Target, gluconate 2-dehydrogenase subunit 3 from Pseudovibrio: MYFRLLIIGLLCASAPAMAATQAIKTETIRIQRPKAEQFPLLDEDFNRDTSLEDALDNEFAEEPPLPKLEVFYDDTGLPEAVKVTRAALIEIARSGDVSALAPLFAKQEQPPELSFTPVRDPVGFLKDSSGDGEGHEILAILLDIVTAGYLRLNEGTEEETYVWPYFARYPLHDLTPSQKVEMYQIVTAADYYEMLDYGAWTFYRLGISKNGDVRSFIAGD

Starting binder, a nanobody numbered sequentially along its chain: QVQLVESGGGLVQAGDSLRLACAASGIAFRYYSVGWFRQAPGKEREYIARISAGGGYTYYADSVKGRYTISRDNAKNTAYLQMNSLKPEDTANYYCAAEIGGGIIARGDPFTYWGQGTQVTVSS

This is the structural model for those sequences.
Amino acid sequence: MYFRLLIIGLLCASAPAMAATQAIKTETIRIQRPKAEQFPLLDEDFNRDTSLEDALDNEFAEEPPLPKLEVFYDDTGLPEAVKVTRAALIEIARSGDVSALAPLFAKQEQPPELSFTPVRDPVGFLKDSSGDGEGHEILAILLDIVTAGYLRLNEGTEEETYVWPYFARYPLHDLTPSQKVEMYQIVTAADYYEMLDYGAWTFYRLGISKNGDVRSFIAGD
Amino acid sequence: QVQLVESGGGLVQAGDSLRLACAASGIAFRYYSVGWFRQAPGKEREYIARISAGGGYTYYADSVKGRYTISRDNAKNTAYLQMNSLKPEDTANYYCAAEIGGGIIARGDPFTYWGQGTQVTVSS
């Protein structure tokens, strides 16, 4: 109602008390008020009399921090089998010959996932997914992502997977300026803003298992 | 301390509906995708649905597509699974799981955080 409306349309209502504008809320970063909780005479209802400050701070201060994700850039942290596969993918992508992926995939016990549904003809599928119908655009995309920074998922388990680019499992709203430059080598600003609105990376990403099998090369969500 | 807590399970009859909830605490929930899994006795765990962090994209396994709807309310740190037209073969323990970022990397894509599960039993 009205209290809430005052603000953002905005956040000004309470009969309980009126919410303030965004500018008013940001005058100070509210670090908790521990003094109020030190007073044994205060019960939780009186601490709630400062609840307007807590409500304003709640919107910005009470989310847990995001996990620290370790991003890797060079191949020194990769298992040998992963290095071999990555090098092969880079060589194939640079050659422009999407058909060269077929023997690489054929060696694997489990075929790579290229779609959310099973794919019978990986090379044909990749050509069909390429804007040029020939696979050159898809190979360019593969080269762009596989030469970017990566993450290691499920480290130390049988499901350990190396994922390119690291943006696939990264909080996109927390990118530094230099990380944005890295990302813009792969996607456009329009793509980034669409993915921010969506809340996740939806562009291509590559997963390679610790034994060097390509688990996936997929877009969408 | 991260927790995912499922609720809303129970015993129902075939054709009935149930709504499961997955309440999250200890994470910045709006940045996490949520998946639902189920496991019937003696069977492998089945990945049945997923919703992106922003809620704009969903996935459903063929076994539940058209009958189940996943949703989320980021203001309440809660995801939901609406299950309609329930069948005895839907009987299982249902688990929610959460992972930061978003897209499925592969089938059996790992999730970092898991709930303890809620039982759904559908009688004929």

All structures and binding outcomes here come from prediction, not measurement.

Problem: Is it worth mutating I to V at position 104, in the binder's CDR3?

Solution: Not for binding; no change is expected. The shorter valine keeps the backbone hydrogen bond to target R205 but stops packing on target F116. The pose shifts and binder Y57 reaches target D221, which may compensate. The starting design remains the incumbent.

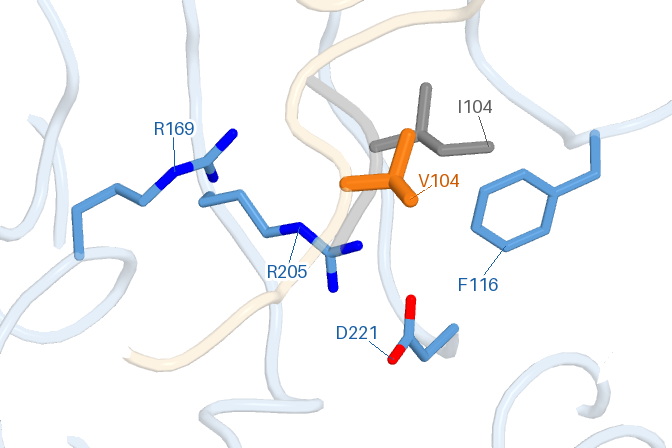
I to V at position 104 near target F116, R205 and D221, with the old side chain gray, the new one orange and target residues blue. Each close-up shows one of several predicted models, with close polar atoms joined by dashes; a bond that most other predictions lack is treated as absent in the text.

Problem: Mutating P to T at position 110, in CDR3, would impair recognition of the target. True?

Solution: True, recognition is predicted to suffer. The proline only grazes target N154 and R169, yet the threonine design has no reliable pose. Proline restricts the backbone, so it may help shape the loop. The incumbent stays.

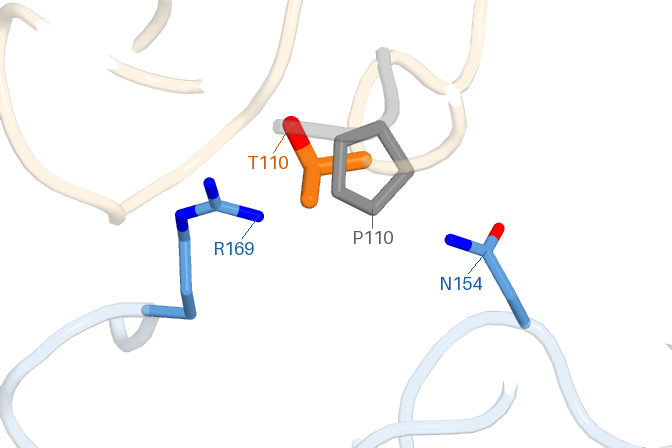
P to T at position 110, overlaid on the earlier pose, near target N154 and R169.

Problem: Is binding better after I to E at position 105, in CDR3, or not?

Solution: Not better; it is predicted to be about the same. Isoleucine packs against target V163 and R169, and its backbone hydrogen-bonds to S216. Glutamate instead forms a salt bridge with target R215, but sits near the like charge of E113. As the pose shifts, binder I104 loses target F116 and R205, while the backbone of binder I100 and G102 bonds to target R169. Gains and losses appear to cancel, and I105 stays.

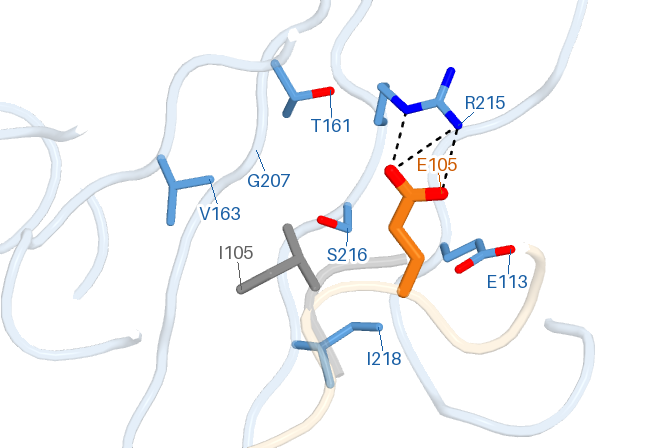
I to E at position 105, near target E113, V163, R215 and S216.

Problem: How would you describe the impact of R to I at position 30, in CDR1, together with G to R at position 54, in CDR2?

Solution: Negative, most likely, with no convincing pose predicted. Isoleucine cannot replace binder R30's salt bridge to target E63, and a bulky arginine may not fit where glycine brushes target G199. Either mutation could be responsible, and neither is kept.

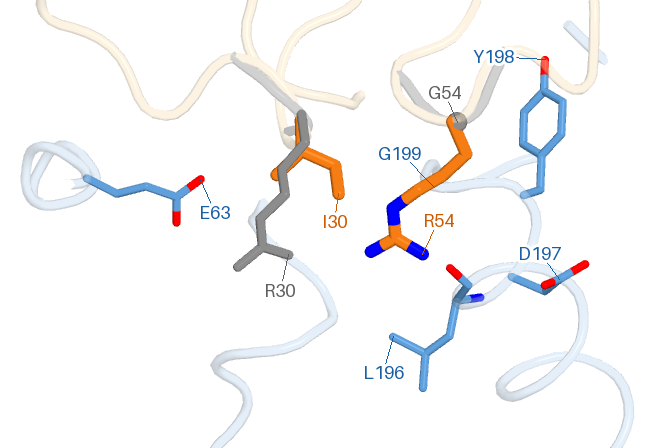
R to I at position 30 and G to R at position 54, overlaid on the earlier pose, near target E63, Y198 and G199.

Problem: Is it worth combining Y to W at position 31, in CDR1, with G to S at position 102, in CDR3?

Solution: Not for binding, which is expected to hold level. Tryptophan rests on target L66 and H173 just as tyrosine does. Serine turns glycine's glancing contact into a hydrogen bond with the backbone of target A168, while a shift in pose moves binder Y57 from target Y198 to D221. The pair seems tolerated, but the incumbent stays.

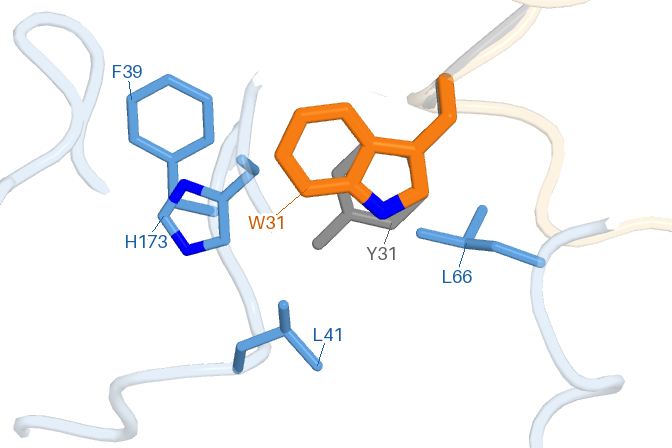
Y to W at position 31, with the old binder overlaid on the new pose, near target L66 and H173.

Problem: Mutating G to L at position 56, in CDR2, would impair recognition. True?

Solution: Not true; predicted recognition stays steady. Glycine makes no consistent contact, and leucine only skims target D197, a poor partner for a hydrophobic side chain. This position probably lies at the edge of the interface, and G56 stays.

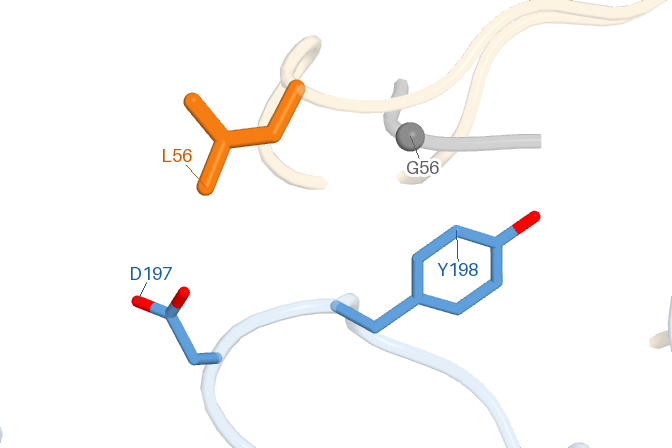
G to L at position 56, near target D197 and Y198.

Problem: Is binding better after Y to F at position 57, in CDR2, plus D to R at position 109, in CDR3, or not?

Solution: Not. It is predicted to be far worse, with no dependable pose. Phenylalanine keeps the ring with which binder Y57 packs on target Y198. Arginine, however, puts a positive charge where binder D109 pairs with target R169. Repulsion is the likelier cause, though neither mutation is tested alone. Both are dropped.

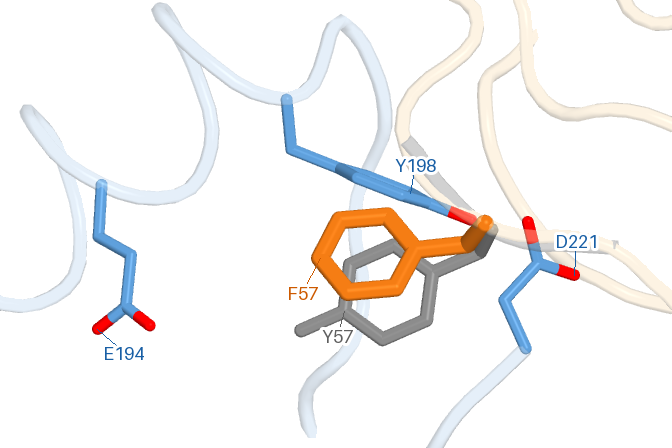
Y to F at position 57, overlaid on the earlier pose, near target E194, Y198 and D221.

Problem: How would you describe the impact of S to N at position 52, in CDR2, with D to E at position 109, in CDR3?

Solution: Positive, most likely: predicted binding improves. Asparagine keeps serine's packing on target Y198 and adds a hydrogen bond to its backbone. Glutamate, longer than aspartate, bridges to target R205 as well as R169. In the shifted pose, binder I104 gains target D221 and binder P110 gains target L153, while binder I105 loses target V163 and S216. The credit belongs to the pair, and this design becomes the incumbent.

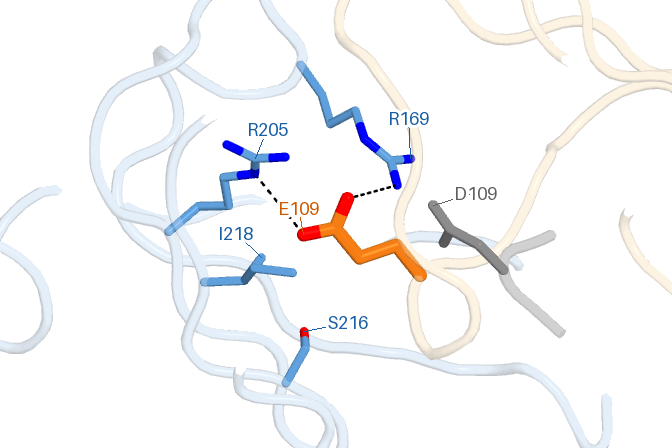
D to E at position 109, near target R169 and R205.

Problem: Is it worth mutating G to N at position 108, in CDR3?

Solution: Probably, yes. A gain in binding is predicted. Glycine hardly reaches target E113 and R215, whereas asparagine packs against both. Its backbone hydrogen-bonds to E113, and its side chain to the backbone of R215. Binder P110 also settles onto target R169. A neutral amide plausibly suits this spot between opposite charges. This is the new incumbent.

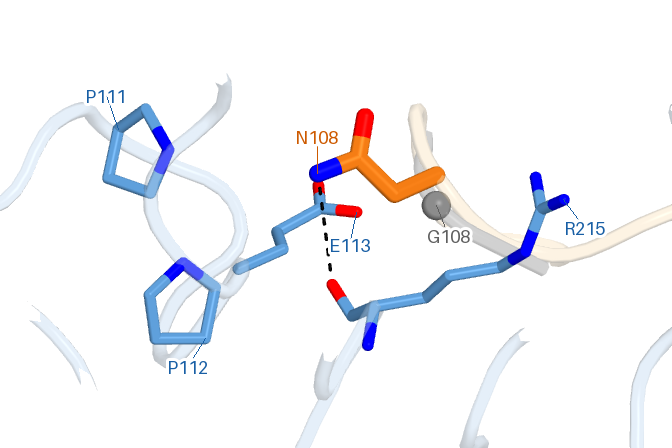
G to N at position 108, near target E113 and R215.

Problem: Mutating I to V at position 104 and T to D at position 112, both in CDR3, would impair recognition. True?

Solution: True, the prediction is for weaker recognition. Valine gives up isoleucine's contacts with target F116, D221 and R205, packing on G220 instead. Aspartate gains a salt bridge to target R169, where threonine only brushes N154. But the pose shifts, and binder A106, N108 and P110 lose their packing on target F116, E113 and R169, respectively. Valine alone is neutral in the starting design, so the cause could be the aspartate, the combination or the changed background. The incumbent stays.

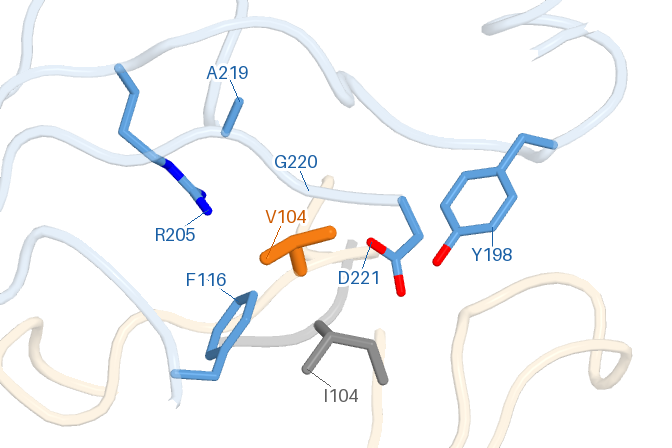
I to V at position 104, near target F116, R205, G220 and D221.

Problem: Is binding better after I to L at position 100, in CDR3, or not?

Solution: Not better; the prediction is essentially unchanged. Both side chains pack on target P67, and leucine trades target R169 for L69. This patch appears to accept either hydrophobic shape, and I100 stays.

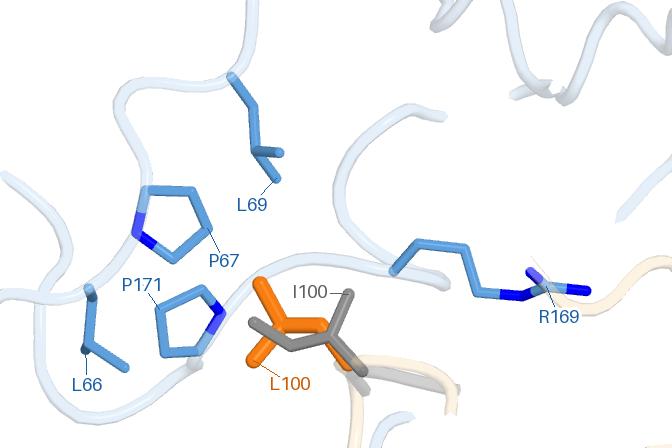
I to L at position 100, near target P67, L69 and R169.

Problem: How would you describe the impact of G to I at position 26, in CDR1?

Solution: Negative, most likely; modelled binding falls. Glycine lightly touches target P64, but isoleucine finds no lasting contact. Binder I27 moves onto P64, and binder A28 leaves target E63. The branched side chain may reshape the loop unfavorably, and G26 stays.

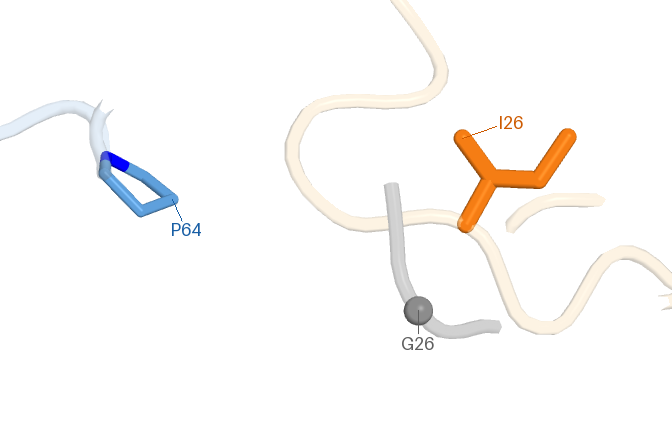
G to I at position 26, near target P64.

Problem: Is it worth mutating G to A at position 101, in CDR3?

Solution: Probably not; binding is predicted to fall sharply, and no trustworthy pose emerges. Glycine sits lightly against target A168 to Y170 and G199 to W201. There may be no room for even a methyl group, or the loop may need glycine's backbone freedom. G101 stays.

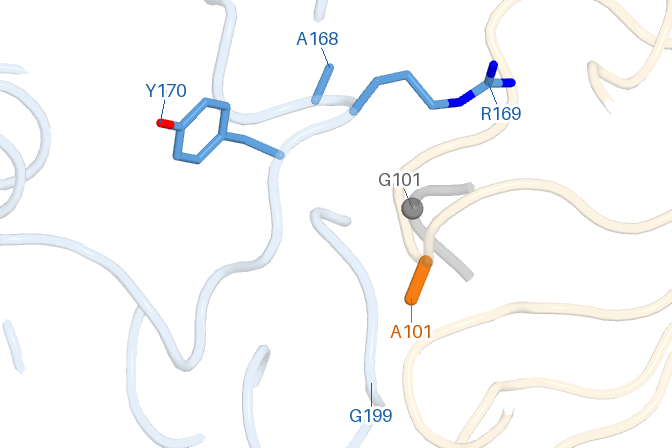
G to A at position 101, overlaid on the earlier pose, near target A168, R169, Y170 and G199.

Problem: Mutating N to S at position 52, in CDR2, and N to G at position 108, in CDR3, would impair recognition. True?

Solution: True, predicted recognition is far poorer. Serine still hydrogen-bonds to target Y198 but no longer packs on it, and glycine loses asparagine's hold on target E113 and R215. The pose shifts, separating binder I104 from target F116 and binder P110 from target R169. This fits the earlier gain from N108 alone, though N52's share remains unknown. Both asparagines stay.

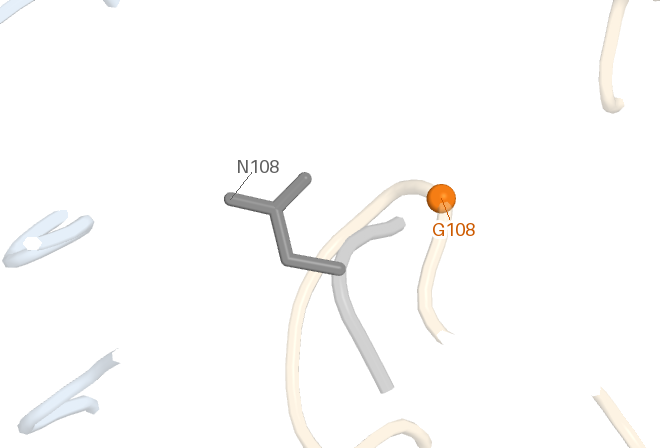
N to G at position 108, with the old binder overlaid on the new pose and no target residue close enough to draw.

Problem: Is binding better after E to A at position 99, in CDR3, or not?

Solution: Better, yes, according to the prediction. Glutamate packs on target R169 and forms a salt bridge with it, while alanine scarcely touches it. These contacts do not explain the gain. Perhaps the glutamate crowds R169 or is costly to bury. This design becomes the incumbent.

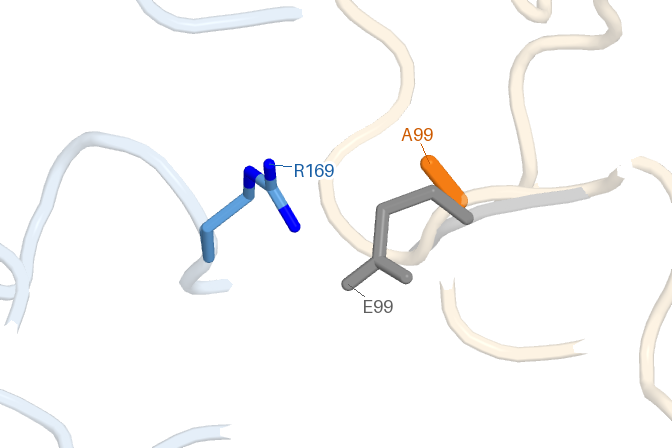
E to A at position 99, with the old binder overlaid on the new pose, near target R169.

The best design overall carries S to N at position 52, E to A at position 99, G to N at position 108 and D to E at position 109. It has a confidently modelled interface and is predicted to bind far better than the starting design.

Final binder: QVQLVESGGGLVQAGDSLRLACAASGIAFRYYSVGWFRQAPGKEREYIARINAGGGYTYYADSVKGRYTISRDNAKNTAYLQMNSLKPEDTANYYCAAAIGGGIIARNEPFTYWGQGTQVTVSS

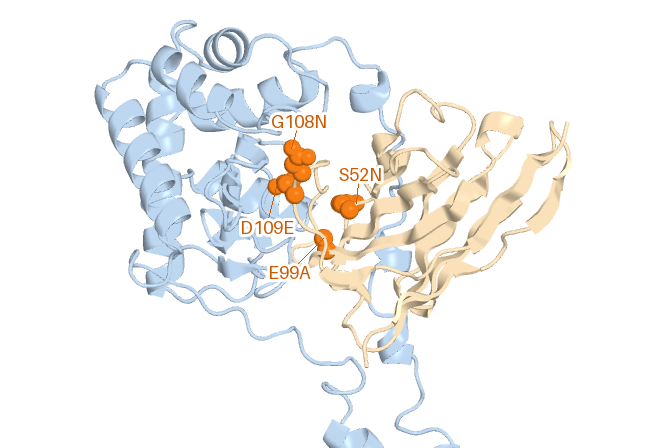
The final complex, with the target pale blue, the binder pale orange and side chains that differ from the start as orange spheres.

For this target, the predictions favor an interface carried mainly by CDR3. They favor a neutral amide at binder position 108 against target E113 and R215, an acid at 109 facing target R205, and proline at 110 against target L153, T161 and R169. Hydrophobic side chains suit position 104, on target F116, and position 100, on target P67. Glycine is preferred at 101, and alanine over glutamate at 99. Outside CDR3, the favored design holds target Y198 with N52 and Y57, target D221 with Y59, target E63 with R30, and target L66 with Y31, though none of these is tested alone.

The predictions argue against adding bulk at binder positions 26 and 101 or giving up the proline at 110. Less certainly, they disfavor a positive charge at 109 and losing R30's salt bridge. They also give no reason to surround target R169 with acids, since predicted binding improves when the one at position 99 is removed.